User: How can a nanobody grip a helical surface where greasy leucines and tyrosines sit among glutamines, lysines and glutamates? The target is an XRE family transcriptional regulator from Spirochaetota, possibly one domain of it.
Target sequence: MKNREIGQAIKELRLQKNMTQEELIEKADLSRSQLYYIESGRRTPRLPTIYSICAALELTFLEFVHYLYRYSPTSSTPSISSIDAPGATIG
Starting nanobody: QVQLQESGGGLVEAGGSLRLSCLGSGLFSEVIAMGWFRQAPGKEREFVASILFLFDRTNYADSVKGRFTISRDNAKNTVYLQMSSLKPEDTAVYYCAGLKRYGDYVWGQGTQVTVSS

Co-folded model of the target and the binder:
Amino acid sequence: MKNREIGQAIKELRLQKNMTQEELIEKADLSRSQLYYIESGRRTPRLPTIYSICAALELTFLEFVHYLYRYSPTSSTPSISSIDAPGATIG
Amino acid sequence: QVQLQESGGGLVEAGGSLRLSCLGSGLFSEVIAMGWFRQAPGKEREFVASILFLFDRTNYADSVKGRFTISRDNAKNTVYLQMSSLKPEDTAVYYCAGLKRYGDYVWGQGTQVTVSS
């Protein structure tokens, strides 16, 4: 999973909750630059950062991975079984 | 392209109820969530409610919690806003919005809701 896809998903899920970047920064204990680079796809978040973002969005990690898989560019073919999300863990 | 069509607006007395509908058509596979925004005269457009399609996870503005319910019909690309205990301050043009991938919104044309005291 490319960092652009992860950042895109974070932005989409944040917007669905009508949450500003500042609100996500605060809830997930991030810096403004961290979130800016993550959402723009310039940095891949590490696993602890992804967990913090999921908690702030009120999603489990597995729900977040499911969202990525559902909307991944490779999801047009259901036979792709490996999830390419960086830092994905069995929860 | 995605097109959204609102319906169900009108005049209702305070304390009354109204149900808005939003029908989506076109390339709807790009839409990950739908919701409602409203704009009262002289005010900025404000968020009312949204629903995330994958999990049917809802979100509401504090001003409408407990009075409004968002839902959808997964077979029809239609989202509903059930409004109850309406107040004059709920008077606004209500816009359906589709949240597309990449964070872009698509908007309907709006439907007027007027709550008389």

Model: It has to cover the greasy patches while giving the polar and charged groups partners. In the starting design, CDR2 does much of this: Leu52 lies on the target's Leu13 and Gln16, Phe55 on its Leu59, Glu63 and His66, and Arg57 pairs with its Glu63. CDR1 and CDR3 add contacts at either side. Structures and outcomes here are all computed, so the predicted effects on binding may be wrong. Numbering runs sequentially along each chain, and "the parent" means the best design so far.

User: Take Ser50 in CDR2. What does Ser50 to Arg do?

Model: The predicted effect is strongly negative, so the parent stays. Ser50 hydrogen-bonds to both the side chain and the backbone of the target's Gln16. With Arg, the model cannot place the binder reliably, so no new contacts can be read. A likely reason is size and charge: Arg is far bulkier than the small, neutral Ser.

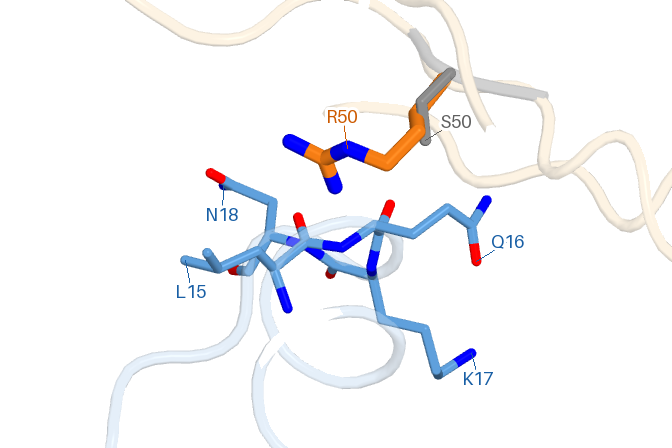
Ser50 to Arg, laid onto the parent's pose, with the old side chain gray, the new one orange and target residues Leu15, Gln16, Lys17 and Asn18 blue. Here and below, any dashes link polar atoms that lie close in one sampled model; the text follows the consensus of the predictions, so the two can differ.

User: In CDR3, what about Tyr102 to Asn?

Model: This design is expected to be a weaker binder, and the parent is kept. Tyr102 rests its ring on the target's Gln8, while its backbone hydrogen-bonds to Glu12. The Asn version has no dependable pose. Asn is smaller and not aromatic, but the contacts alone don't show why the design suffers.

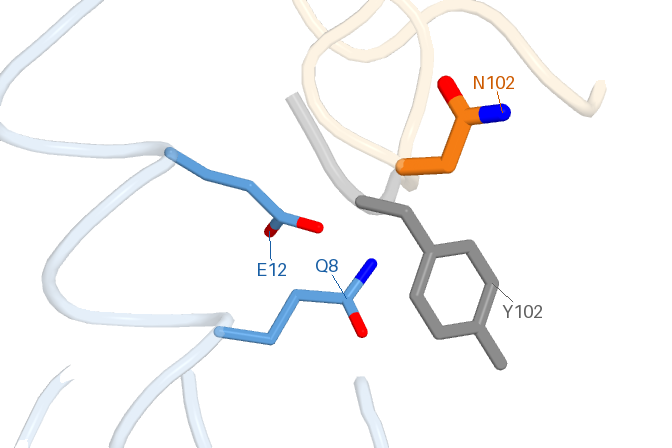
Tyr102 to Asn, near target residues Gln8 and Glu12.

User: And Leu99 to Phe, also in CDR3?

Model: Much weaker binding is predicted, so Leu99 remains. It sits against the target's Leu15 and Gln16. Phe is hydrophobic too, yet the modelled complex is no longer trustworthy. Perhaps the larger aromatic ring simply doesn't fit the space that Leu fills.

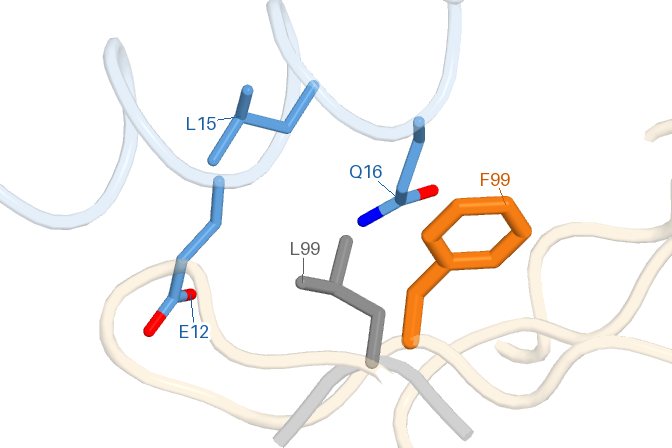
Leu99 to Phe, near target residues Glu12, Leu15 and Gln16.

User: Back in CDR2, how does Leu52 to Arg fare?

Model: The predicted effect is negative, and large; the parent is unchanged. Leu52 covers the target's Leu13 and the side chain of Gln16. Arg leaves the model without a reliable placement. The probable problem is a long, charged group replacing a greasy one beside Leu13.

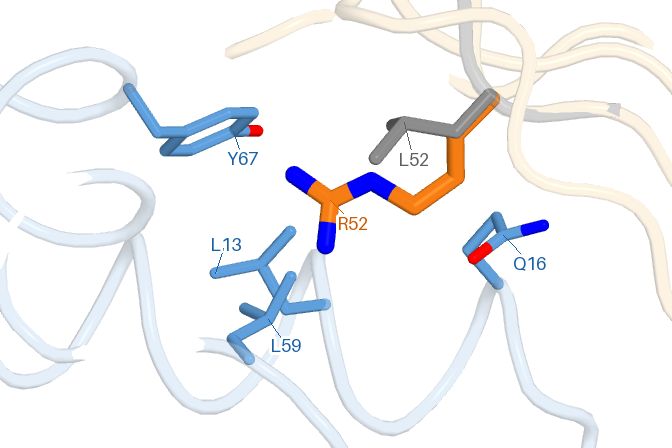
Leu52 to Arg, laid onto the parent's pose, near target residues Leu13, Gln16, Leu59 and Tyr67.

User: In CDR1, what happens with Ile32 to Val?

Model: The predicted effect is positive, and Val32 is carried forward into the new parent. Both side chains lie against the target's Tyr71, but the pose shifts. Leu54 now reaches Tyr71 as well, and Leu99 trades its contact with Gln16 for one with Glu12. Val is slightly smaller while still hydrophobic, which may let the binder settle differently against the tyrosine.

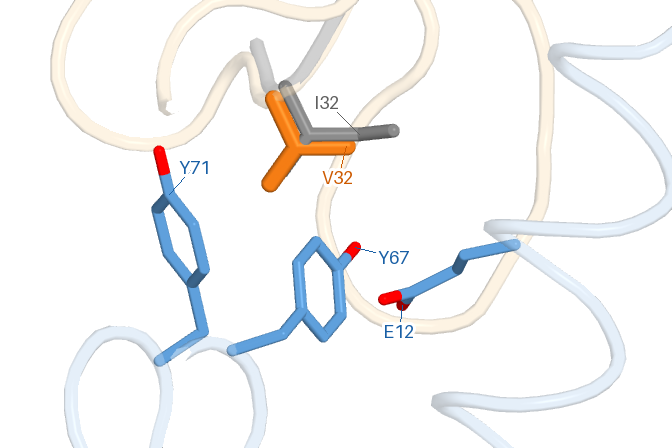
Ile32 to Val, near target residues Glu12, Tyr67 and Tyr71.

User: With Val32 in place, what does Tyr105 to Ala do in CDR3?

Model: It is expected to be a far weaker binder, so Tyr105 stays. That is surprising from the contacts, because Tyr105 only grazes the target's Leu15. The Ala design has no well-defined pose, and the lost contact looks too small to explain the drop.

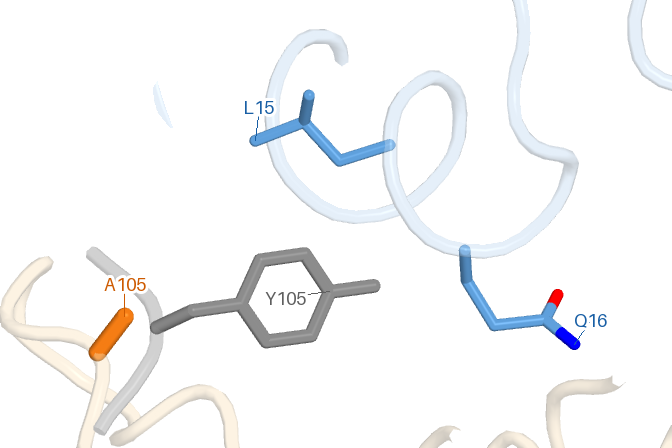
Tyr105 to Ala, laid onto the parent's pose, near target residues Leu15 and Gln16.

User: Arg101 to Lys keeps the positive charge. Does the design hold up?

Model: No, a large loss of binding is predicted, and the parent stands. In it, Arg101 forms a salt bridge with the target's Glu12, hydrogen-bonds to the backbone of Tyr71 and lies against that residue. The Lys design cannot be placed with confidence. Positive charge alone seems not to be enough; Arg's larger, flatter head group may matter.

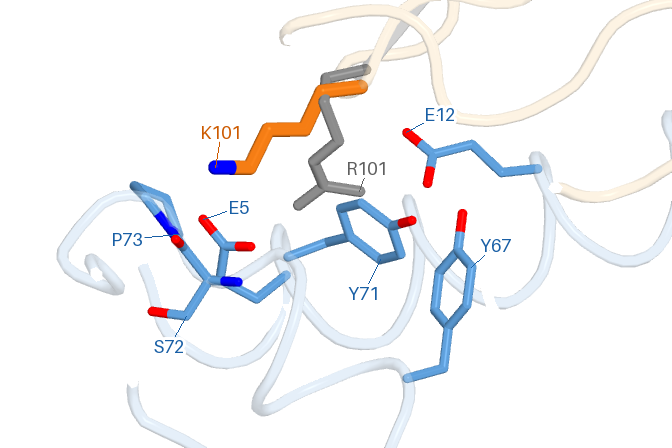
Arg101 to Lys, laid onto the parent's pose, near target residues Glu5, Glu12, Tyr67, Tyr71, Ser72 and Pro73.

User: What about Tyr102 to Pro?

Model: The predicted effect is strongly negative, and Tyr102 is retained. In this parent its backbone hydrogen-bonds to the target's Gln8 and Glu12, and its ring touches Gln8. No reliable pose emerges with Pro. Pro's rigid ring restricts the backbone, which may disturb a position that bonds through its backbone.

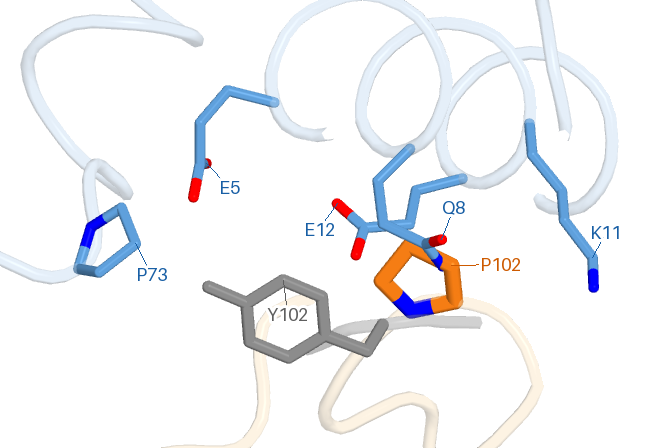
Tyr102 to Pro, laid onto the parent's pose, near target residues Glu5, Gln8, Lys11, Glu12 and Pro73.

User: Next to Val32 in CDR1, how does Val31 to Thr do?

Model: This design is expected to be a stronger binder, and Thr31 joins Val32 in the parent. Neither Val31 nor Thr31 has a lasting contact with the target. Thr is similar in size but more polar, which may suit an exposed spot, though the contacts don't explain the gain.

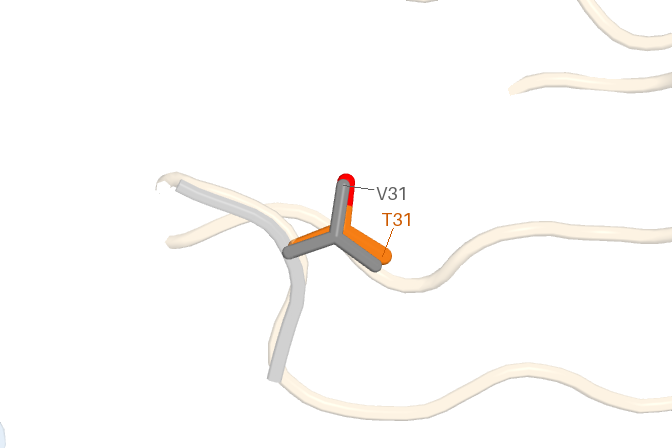
Val31 to Thr, with no target residue close enough to be drawn.

User: In CDR2, does Asn59 to Gln change anything?

Model: Yes, for the worse: binding is predicted to weaken greatly, so Asn59 is kept. Its side chain hydrogen-bonds to the backbone of the target's Lys17 and rests against that residue. Gln carries the same amide on a longer chain, yet the pose becomes unreliable. The extra length is the likely culprit.

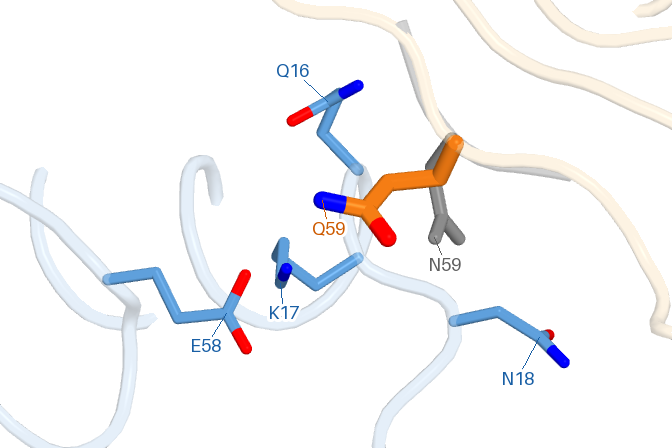
Asn59 to Gln, laid onto the parent's pose, near target residues Gln16, Lys17, Asn18 and Glu58.

User: And Arg101 to His?

Model: A much weaker binder is expected, and Arg101 remains. His still lies against the target's Tyr71, but the salt bridge with Glu12 and the hydrogen bond to Tyr71's backbone are gone. The pose shifts too: Tyr102 now meets the target's Arg4, while Leu54 loses His66. His is shorter and usually carries less positive charge, so it probably replaces Arg poorly.

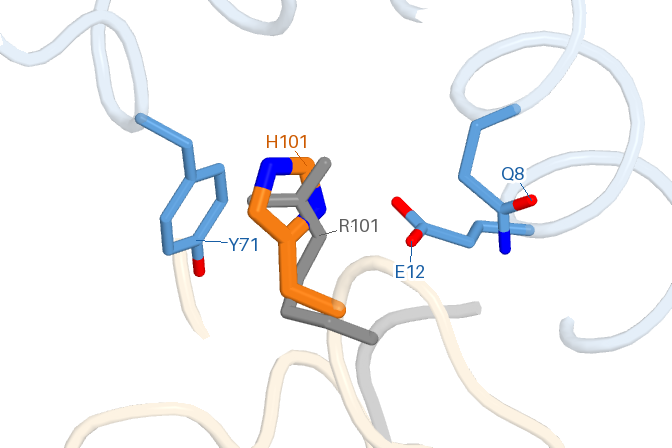
Arg101 to His, near target residues Gln8, Glu12 and Tyr71.

User: What does a large side chain do at the neighboring glycine, as in Gly103 to Tyr?

Model: The predicted effect is negative by a wide margin, leaving the parent as it was. Gly103 lightly brushes the target's Glu12 and Leu15. Tyr103 makes only a slight contact with Gln8, in a shifted pose. There may be little room here for so much bulk.

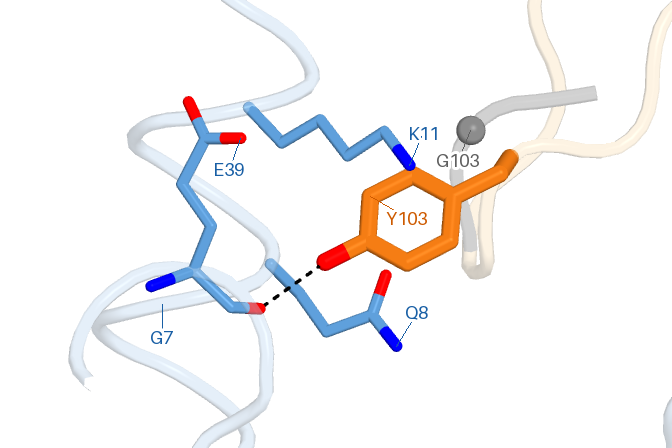
Gly103 to Tyr, with the old binder laid onto the new pose, near target residues Gly7, Gln8, Lys11 and Glu39.

User: How about Arg101 to Thr?

Model: It is predicted to bind far more weakly, so Arg101 stays in the parent. Arg101 has the Glu12 salt bridge and the contacts with Tyr71 to lose, and the Thr design has no dependable pose. Thr is short and uncharged, so it cannot form that salt bridge.

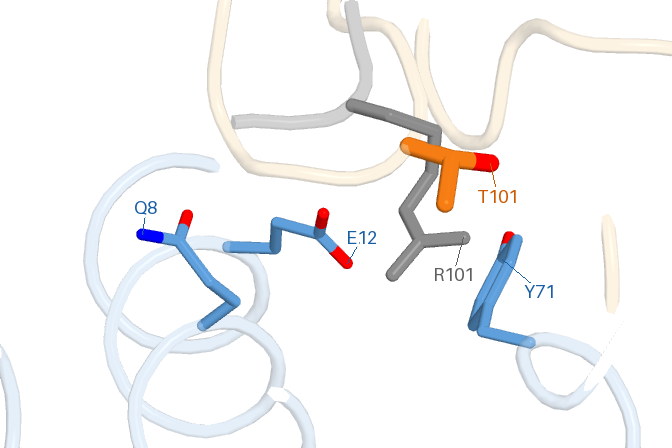
Arg101 to Thr, near target residues Gln8, Glu12 and Tyr71.

User: Then Gly103 to Gln, which is polar rather than aromatic?

Model: A much weaker binder is expected again, and Gly103 is kept. Gln103 finds no lasting contact with the target, whereas Gly103 at least grazes Glu12 and Leu15. As with Tyr, added size is a plausible cause.

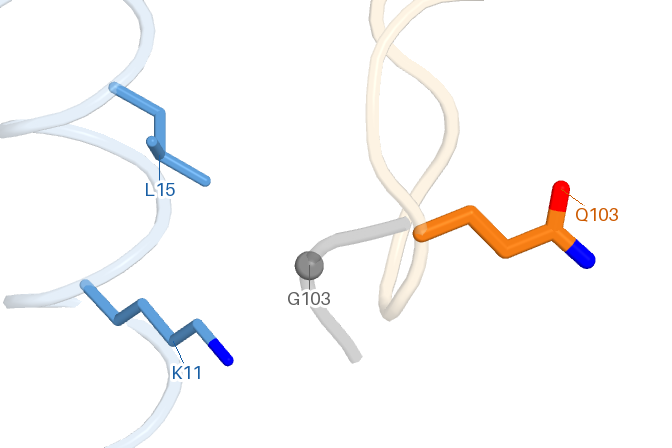
Gly103 to Gln, near target residues Lys11 and Leu15.

User: Now Tyr102 to Gly, which removes the side chain altogether?

Model: The predicted effect is positive, and Gly102 is carried forward with Thr31 and Val32. The ring's contact with the target's Gln8 disappears, but the backbone hydrogen bond to Glu12 survives. Elsewhere, Arg57 gains a hydrogen bond to the backbone of Leu13. The ring seems dispensable, and Gly's small size and flexibility may suit this position.

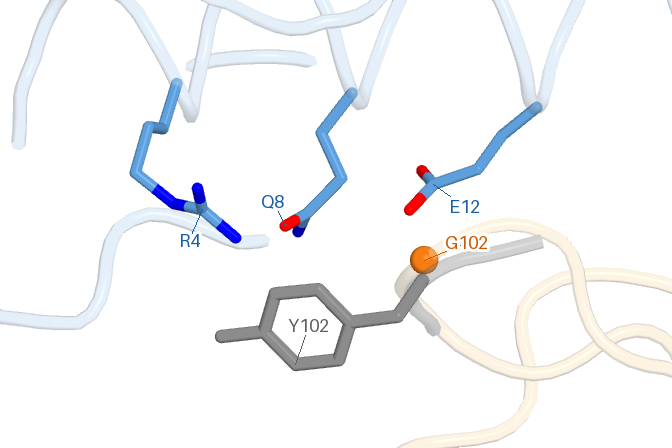
Tyr102 to Gly, near target residues Arg4, Gln8 and Glu12.

User: And Leu99 to Ile?

Model: Little change is predicted, so the parent keeps Leu99. Ile99 still covers the target's Leu15 and Gln16 but loses Glu12. Arg57 loses its bond to Leu13's backbone, and Arg101 its salt bridge and packing with Glu12. Ile matches Leu in size and greasiness, which may be why the design holds level, though the contacts would suggest a loss.

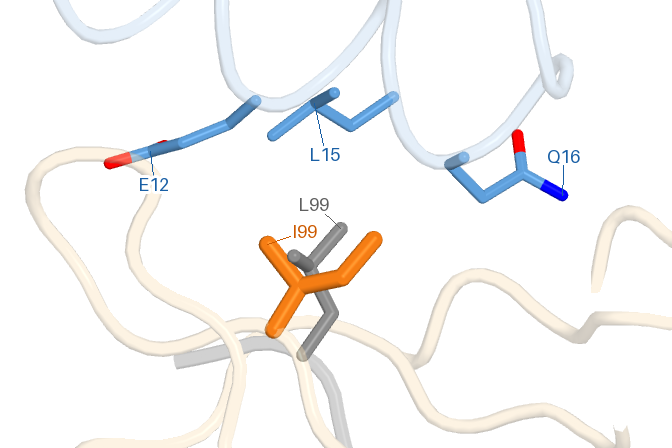
Leu99 to Ile, near target residues Glu12, Leu15 and Gln16.

User: Which design is best overall?

Model: The one with Val31 to Thr, Ile32 to Val and Tyr102 to Gly, which is predicted to bind far more strongly than the starting design.
Best design: QVQLQESGGGLVEAGGSLRLSCLGSGLFSETVAMGWFRQAPGKEREFVASILFLFDRTNYADSVKGRFTISRDNAKNTVYLQMSSLKPEDTAVYYCAGLKRGGDYVWGQGTQVTVSS

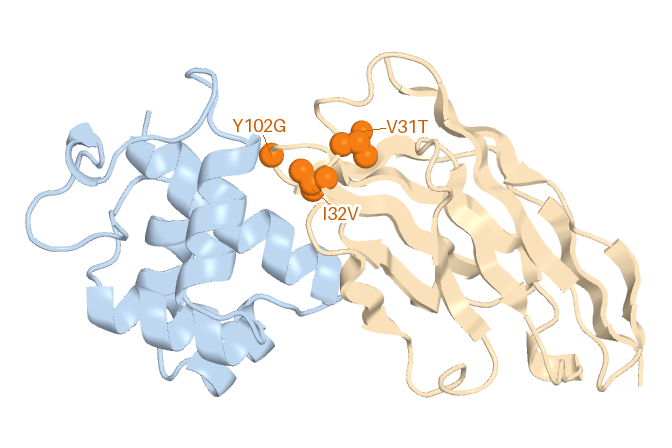
The whole complex, with the target pale blue, the binder pale orange and the side chains that differ from the start as orange spheres.

User: So what does this target want from a binder?

Model: The predictions favor a greasy CDR2 and CDR3 core with precise polar contacts around it. Leu52 suits Leu13 and Gln16, where Arg does badly. Position 99 accepts Leu or Ile beside Leu15, but not the bulkier Phe. Position 32 favors a compact hydrophobic residue against Tyr71, with Val ahead of Ile.

Among the polar positions, keep Ser50 small for Gln16 and Asn59 short for Lys17's backbone. Keep Arg101 for Glu12 and Tyr71: Lys, His and Thr all fare much worse, though the Ile99 model loses the salt bridge at no clear cost, so that bond's own worth is uncertain. At 102, Gly is favored over Tyr, Asn and Pro, and its backbone still meets Glu12. Leave Gly103 without a side chain. Tyr105 and Thr31 also matter in the predictions, for reasons the contacts don't reveal. Phe55 and Arg57 make many contacts, but no change tests them here.

Above all, avoid added bulk or length at tight positions, and charge where Leu52 meets the greasy surface.